The starting design is an antibody Fv modelled against protein YffB from Gammaproteobacteria, with its binding loops set over a patch of target helices and loops. Structures and outcomes alike are computed predictions, with nothing measured in a laboratory.

Target sequence: MTTTLYGIKNCDTVKKARKWLEENTIDYTFHDFRVDGINADMITGWLQQQPVEKLVNKRSTTWKQLSDDDKNNLSDTSAISLCVAHETLVKRPVLDHNGDIHLGFKAADYTAIFGK

Starting design: VH: QVQLVESGGGVVRPGRSLRLSCAASGFTSRFAQMNWVRQAPGKGLEWVAYIWILLGTIYYRDSVKGRFTISRDDSKNTLYLQMNSLRTEDTAVYYCARFDPPEDPSNENETYTAVWGLGTTVTVSS VL: DIVMTQSPLSLSVTPGEPASISCRSSQSLVSDDGYTYLDWYLQKPGHSPQLLIYLVSDRASGVPDRFSGSGSGTEYTLKISRVEAEDVGVYYCMQSSHDSYTFGQGTKLEIK

Predicted starting complex, target first:
């Protein structure tokens, strides 16, 4: 039974998720992409449960810099490469709770996930 | 604090070339966008070209496409605009501008900033 | 290219009174990321442009709260609640929602 939260330490939604987990006394490991790394195996694994359209953070400035070709031709393969190269393209936080992958943070969603 | 200093302007005849430089002091974020914007005498602002730092994506206004080339020398922290086949309608003050969007606009505590140089004057006349 | 049309092109205001400048785009400025990249700049006489407002309504650092922006779709407004002498200059709206960036024609603000 494991809970891992992935993200970037200073991201607002990641901070809100960590605060919720700590206030609800949930044991978890935090994986900071910028400290602990990001690799293709992580992204590939998350894509088994989550579509590329939800995993890729289109609200990042890195997304705005992509050419129209890259945006229009986004695939699982290209998303893996882009997210590994540019961690801000990953929708944050990623919650791995007992192998189940959840994207983003809403308190109501976490309440349901953890039975609170 | 970031400072942008343009140089390379001058008076040239139509059909000639000039290269503008924009020297940046201080740190340039990998999320920044470097821009050339011009202003003809007595006229408004007109965007010319940009380059994104991280991915290197480049775009030009249609009227300069094929004649102007934007580039960077990272080792000198300097932006360039190579202007070929100059026309009288290219006469303007040319500003270098750095647009600094937040790395993720969804973060509420991050802001968008912009820094402009003082400009360099290009006059194309016969 | 996206055409940005400002109104009025010239504005004469008594100090302490409000001012309003409108900007209309020929197409929607809502980008594929859901943001609207509509900025307002002020160019004071003899100076380079300076950013006032970004993302329609967010004030840039150091910009007084008497400046506010609003709008959506193709219609945008910059308001100054109480005009001061230091507000003189030419105001530009600018869009960067599309790959080709465009400015409005500018609105010159003067003190009566």
């Amino acid at each position: 039974m494991t809970t891992t939260l992935y993200g970037i330490k200073n991201c607002d939604t990641v901070k809100k998720a960590r605060k919720w987990l700590e206030e609800n006394t949930i044991d978890y490991t935090f994986h900071d992409f910028r400290v602990d790394g990001i690799n293709a195996d992580m992204i590939t694994g998350w894509l088994q449960q989550q579509p590329v359209e939800k995993l890729v953070n289109k609200r990042s400035t890195t997304w705005k810099q992509l050419s129209d070709d890259d945006k229009n031709n986004l695939s699982d393969t290209s998303a893996i490469s882009l997210c590994v190269a540019h961690e801000t393209l990953v929708k944050r936080p990623v919650l791995d709770h007992n192998g189940d992958i959840h994207l983003g943070f809403k308190a109501a969603d976490y309440t349901a996930i953890f039975g609170k | 604090q970031v400072q942008l200093v343009e140089s390379g302007g001058g008076v040239v005849r139509p059909g000639r070339s000039l290269r503008l430089s924009c020297a940046a002091s201080g740190f340039t974020s990998r999320f920044a966008q470097m821009n050339w914007v011009r202003q003809a005498p007595g006229k408004g602002l007109e965007w010319v070209a940009y380059i994104w730092i991280l991915l290197g994506t480049i775009y030009y206004r249609d009227s300069v496409k094929g004649r102007f080339t934007i580039s960077r020398d990272d080792s000198k922290n300097t932006l360039y605009l190579q202007m070929n086949s100059l026309r009288t309608e290219d006469t303007a003050v040319y500003y270098c501008a750095r647009f600094d969007p937040p790395e993720d606009p969804s973060n509420e505590n991050e802001t968008y900033t912009a820094v402009w140089g003082l400009g360099t004057t290009v006059t194309v006349s016969s | 290219d996206i055409v940005m049309t400002q109104s009025p092109l010239s504005l004469s205001v008594t100090p302490g009174e409000p001012a309003s400048i409108s900007c209309r785009s020929s197409q929607s400025l809502v980008s594929d990321d859901g943001y609207t990249y509509l900025d307002w700049y002020l160019q004071k006489p003899g100076h380079s442009p300076q950013l006032l407002i970004y993302l329609v309504s967010d004030r840039a650092s150091g910009v007084p709260d008497r400046f506010s922006g609003s709008g959506s779709g193709t219609e945008y407004t910059l308001k100054i609640s109480r005009v001061e002498a230091e507000d003189v200059g030419v105001y530009y709206c600018m869009q960067s929602s599309h790959d080709s960036y465009t400015f409005g024609q500018g609105t010159k603000l003067e003190i009566k």

Numbering is sequential along each chain. Binder residues are marked VH or VL, and unmarked residues belong to the target.

VH W52 lies across target T61, K64 and Q65, while VH L55 rests against Q65, L66 and H86. The third VH loop hydrogen-bonds to T61 through its backbone and forms salt bridges from VH E103 to R34 and from VH D104 to R92. VH R30 pairs with E87 and also sits near R34. VL Y35 and VL Y37 lean on R59 and K64 respectively, VL D32 pairs with K71, and VL D99 lies close to D68.

The first variant, VH L55F with VL D99I, comes out behind the starting design in the prediction. The leucine fits against Q65, L66 and H86, whereas the aspartate faces the like charge of D68. The variant cannot be placed reliably, so its contacts are unknown. Losing the leucine's fit may outweigh any relief of repulsion, but the two effects are not separated.

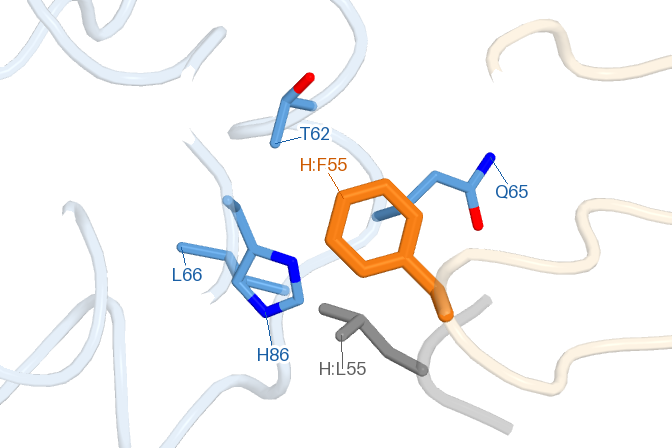
VH L55F beside target T62, Q65, L66 and H86, with the old side chain gray, the new one orange and target residues blue. In every panel, a dashed line is a polar contact in that particular model; the description keeps to bonds found in a majority of the models.

VH D104G is disfavored by the calculation. The aspartate hydrogen-bonds to N57 and pairs with R92, and with glycine the binding geometry becomes uncertain. Glycine removes the carboxylate and adds backbone flexibility, either of which could unsettle the loop.

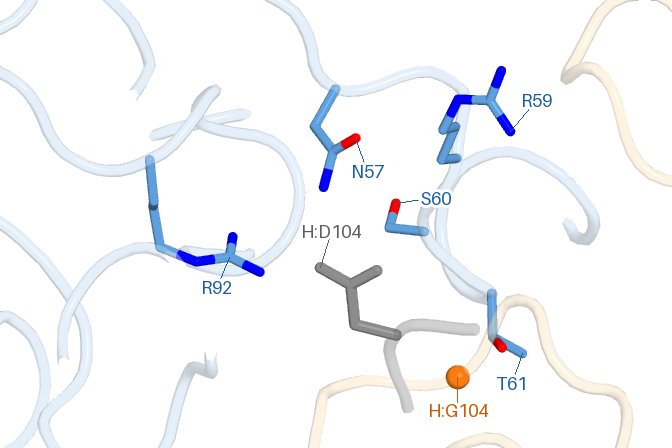
VH D104G, laid onto the earlier design's pose, with target N57, R59, S60, T61 and R92.

The replacement VH W52L is expected to hurt. Tryptophan spans T61, K64 and Q65 with its broad, flat ring system. Leucine probably cannot cover the same helical surface, although the variant yields no trustworthy structure in which to check.

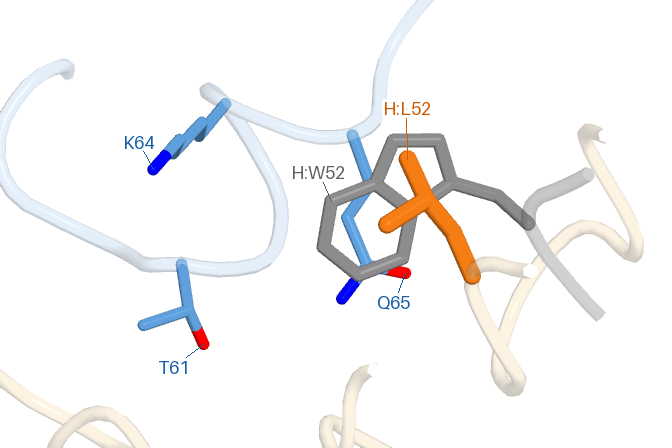
VH W52L with target T61, K64 and Q65.

With VH F31Q, the prediction is essentially unchanged. Nonpolar contact with T61 gives way to hydrogen bonds with T62 and Q65, apparently an even trade. The starting design remains the current lead.

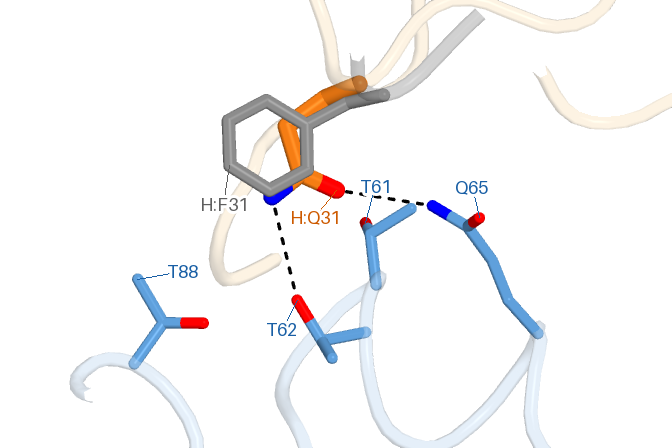
VH F31Q among target T61, T62, Q65 and T88.

Combining VH L55P and VH P101L puts the variant behind in the prediction. In the lead, VH L55 adds a backbone hydrogen bond with Q65 to its side-chain contacts, and VH P101 touches T61. No dependable arrangement emerges afterward. Adding one proline and removing another could reshape both loops.

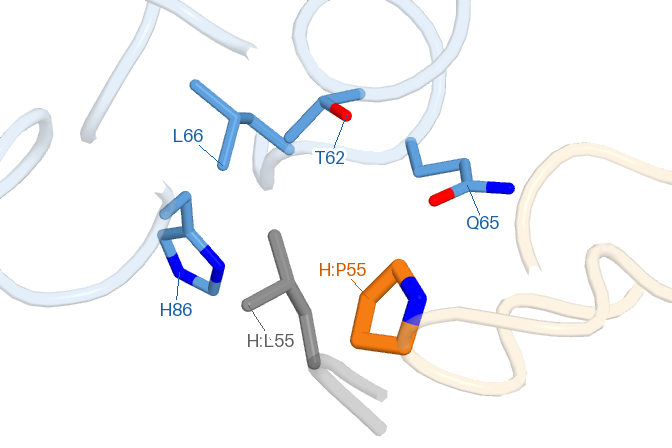
VH L55P next to target T62, Q65, L66 and H86.

VH L54T together with VL Y35K is disfavored by the calculation. The original residues lie against H86 and R59 respectively, and the placement of their successors is unresolved. Threonine offers less nonpolar surface, and lysine would bring positive charge toward an arginine, so either could be responsible.

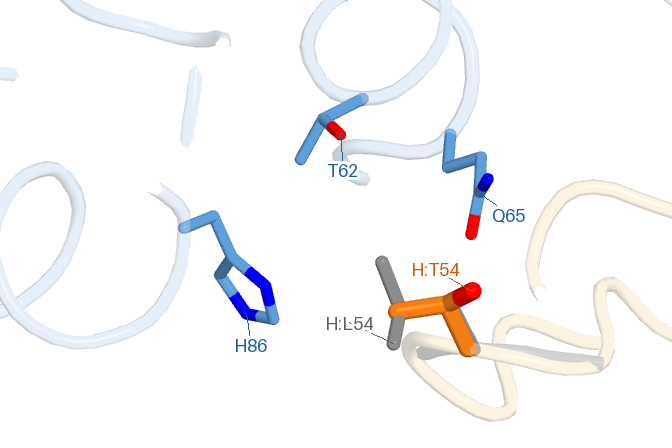
VH L54T with target T62, Q65 and H86.

The pair VH P101Y and VL Y37D comes out ahead in the prediction, and this variant becomes the current lead. VH Y101 keeps the contact with T61 and extends to K64, while VL D37 turns a packing contact with that lysine into a salt bridge. Elsewhere, VH R30 gains a backbone hydrogen bond to Q65, and VL D99 gains hydrogen bonding with D68. A ring beside the lysine and a carboxylate at its charged tip plausibly complement each other, though neither replacement can be credited alone.

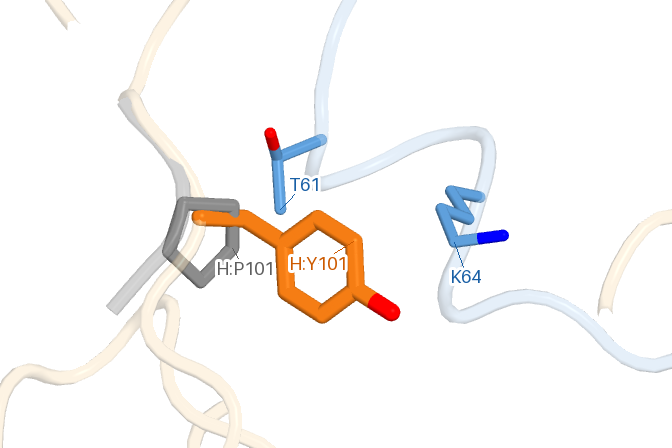
VH P101Y beside target T61 and K64.

Added to that lead, VH E103D, VH P105Y and VL D33G are expected to help and are carried forward. The shorter VH D103 keeps the backbone hydrogen bond with T61, giving up the R34 salt bridge and T88 contact but escaping the like charge of E87. Where proline touches R59 and S60, VH Y105 lies against R59 and K64 and bonds backbone to backbone with R59. VL G33 retains its own backbone bond to R59 while losing contact with K58.

Nearby, VH S106 gains a hydrogen bond to R59 and VL D32 engages W63, although some contacts lapse, including that of VL Y35 with R59. Better hydrogen bonding around R59 may explain the net gain.

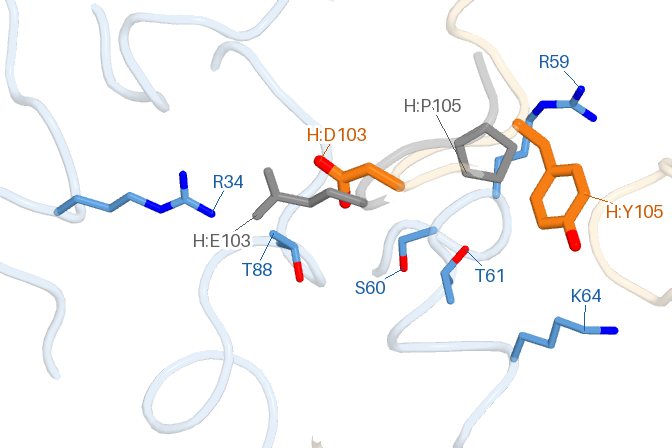
VH E103D and VH P105Y with target R34, R59, S60, T61, K64 and T88.

VH S106Y falls behind the current lead in the prediction. Serine's hydrogen bond to R59 is exchanged for a backbone bond and packing with the same arginine, and VH R30 loses its bond to Q65. Other contacts appear, so the cause is unclear, but a small hydroxyl side chain may suit this spot better than a large ring.

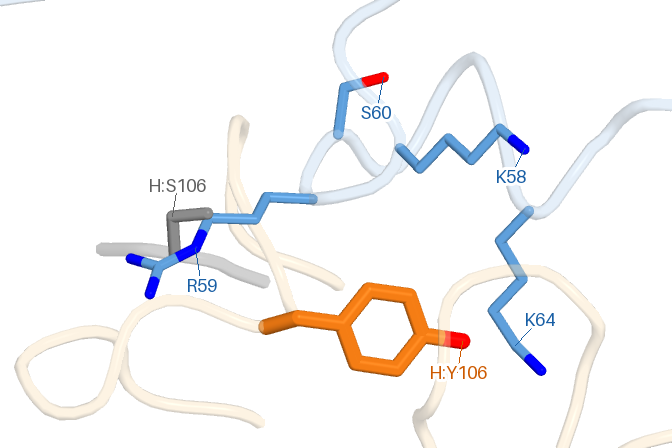
VH S106Y, with the old binder laid onto the new pose, near target K58, R59, S60 and K64.

The variant carrying VH Y105P and VH S106G is disfavored by the calculation. The restored proline still makes a backbone hydrogen bond to R59, but rests on S60 instead of R59 and K64. Glycine loses serine's hydrogen bond and only grazes R59. Together they appear to loosen the hold on this target loop.

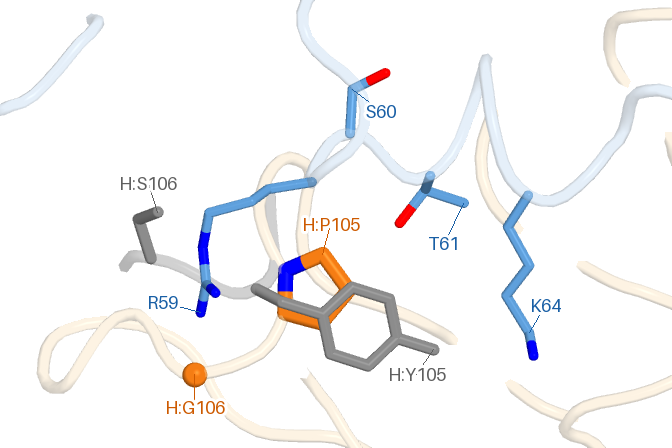
VH Y105P and VH S106G with target R59, S60, T61 and K64.

Introducing VH D103Y with VL D99L is expected to hurt greatly. VH Y103 loses the backbone bond with T61 and merely brushes S60 and T61. VL L99 removes the like charge near D68 but finds no lasting partner, and VH E108 ends up near the similarly charged D12. The bulky tyrosine may displace the loop, though its effect is not isolated.

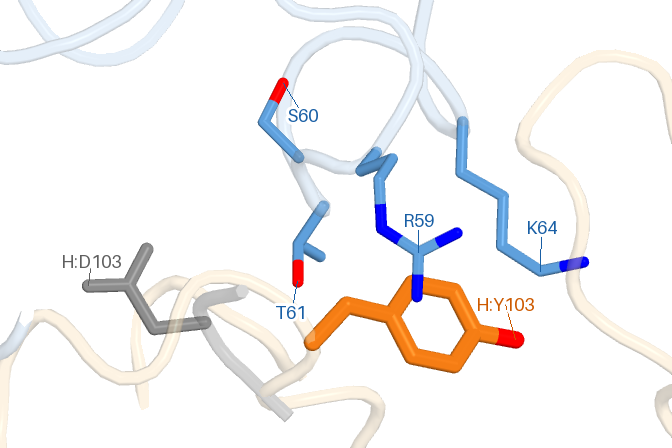
VH D103Y, with the old binder laid onto the new pose, near target R59, S60, T61 and K64.

VH W52H comes out far behind in the prediction. In place of tryptophan's coverage of T61, K64 and Q65, there is no well-defined complex. Histidine is aromatic but smaller and more polar, and taken with the leucine result, this suggests that the position needs the full breadth of the indole ring.

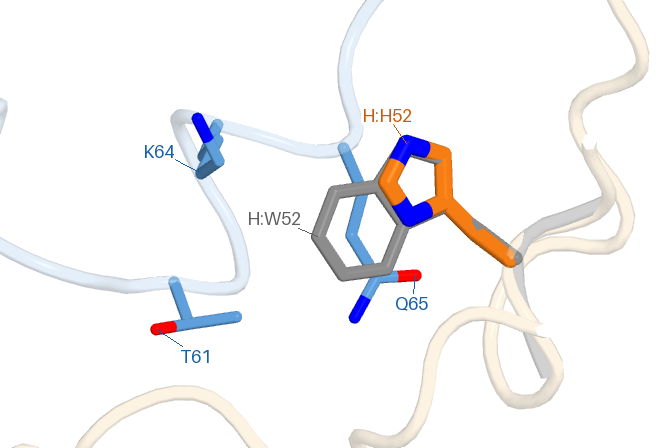
VH W52H, laid onto the earlier design's pose, with target T61, K64 and Q65.

The charge reversal VH R30E is strongly favored by the calculation and joins the current lead. Arginine pairs with E87 and bonds to Q65 through its backbone, but sits near the positive R34. Glutamate gives up those contacts and forms a salt bridge with R34, so turning repulsion into attraction is the likely benefit. The surroundings also adjust: VH F31 reaches T88, VH D103 pairs with R92, and VH D104 switches from R92 to K91.

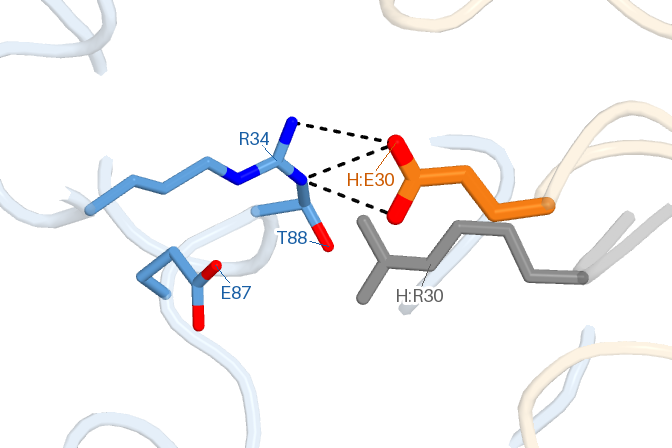
VH R30E among target R34, E87 and T88.

Taken together, VH N109E, VL D99E and VL Y101M are expected to hurt. VH N109 touches and hydrogen-bonds to D12, whereas glutamate makes no persistent contact, perhaps because the acids repel. VL E99 bonds to the backbone of D68 but still faces its charge, and VL M101 loses a marginal contact with K64. The backbone bond between VH D103 and T61 also disappears, leaving several possible causes.

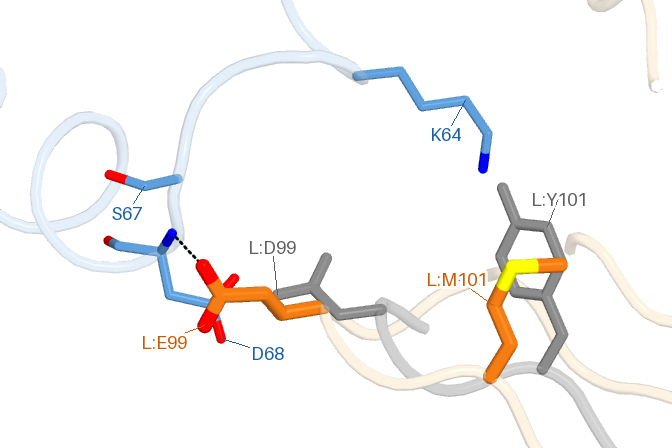
VL D99E and VL Y101M with target K64, S67 and D68.

A variant with VH F31N, VH D103T and VL D37Y trails the lead in the prediction. VH N31 touches T61 but no longer T88, and VH T103 keeps the T61 backbone bond without the R92 salt bridge. VL Y37 returns to resting against K64, and VH D104 loses K91. The loss of charge pairing across the interface is a plausible explanation.

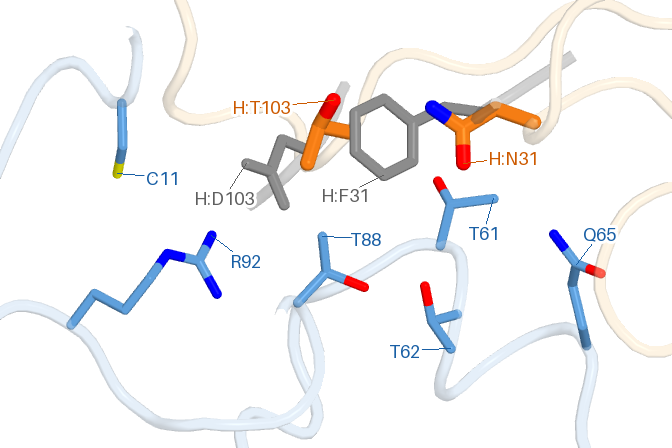
VH D103T and VH F31N with target C11, T61, T62, Q65, T88 and R92.

VH D103Q plus VH N107Q is disfavored by the calculation. VH Q103 preserves the backbone bond with T61, but the R92 salt bridge goes, as does the one from VH D104 to K91. VH position 107 only skims D12 and T13 with either residue, which points to the missing charge without proving it responsible.

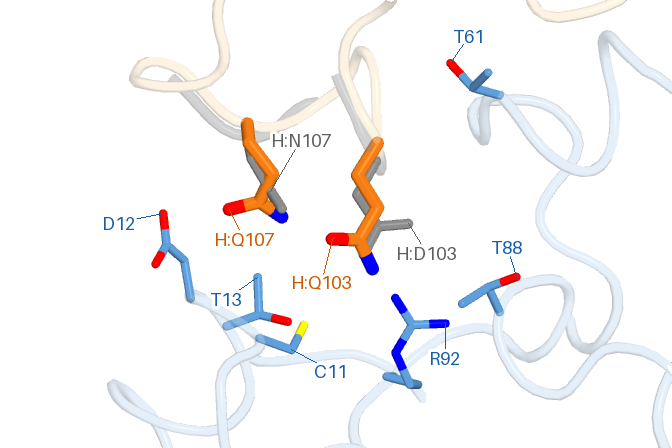
VH D103Q and VH N107Q with target C11, D12, T13, T61, T88 and R92.

The best design overall carries VH R30E, VH P101Y, VH E103D, VH P105Y, VL D33G and VL Y37D. It comes out far ahead of the start in the prediction, and its interface is modelled with confidence.

Final design: VH: QVQLVESGGGVVRPGRSLRLSCAASGFTSEFAQMNWVRQAPGKGLEWVAYIWILLGTIYYRDSVKGRFTISRDDSKNTLYLQMNSLRTEDTAVYYCARFDYPDDYSNENETYTAVWGLGTTVTVSS VL: DIVMTQSPLSLSVTPGEPASISCRSSQSLVSDGGYTDLDWYLQKPGHSPQLLIYLVSDRASGVPDRFSGSGSGTEYTLKISRVEAEDVGVYYCMQSSHDSYTFGQGTKLEIK

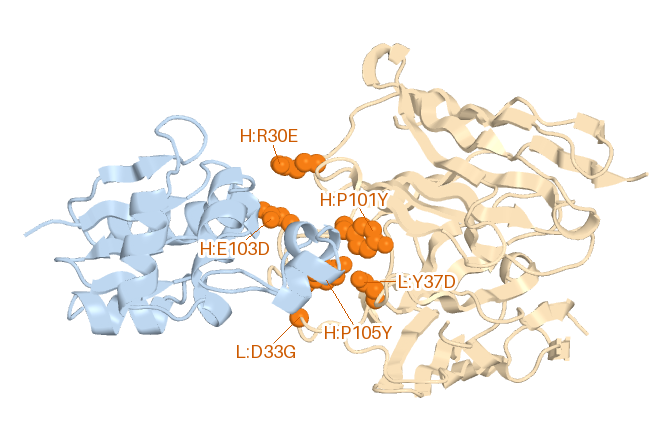
The whole final complex, with the target pale blue, the binder pale orange and side chains that differ from the start as orange spheres.

For this target, the predictions favor a binder that covers the helical surface at T61, K64 and Q65 and meets the basic side chains with acids. The clearest evidence, from single replacements, supports tryptophan at VH 52, glutamate at VH 30 facing R34, aspartate at VH 104 near N57 and K91 or R92, and serine at VH 106 beside R59. Grouped replacements support aspartates at VH 103 and VL 37 for R92 and K64, tyrosines at VH 101 and VH 105, leucine at VH 55, and asparagine at VH 109 against D12. VH 31 accepts phenylalanine or glutamine, at least in the starting design.

The predictions disfavor shrinking VH W52, removing the acids that pair with target arginines and lysines, and placing positive charge beside R34. They also argue against bulky rings at VH 106 and probably VH 103, where small polar side chains appear to keep the loop seated along R59 and T61.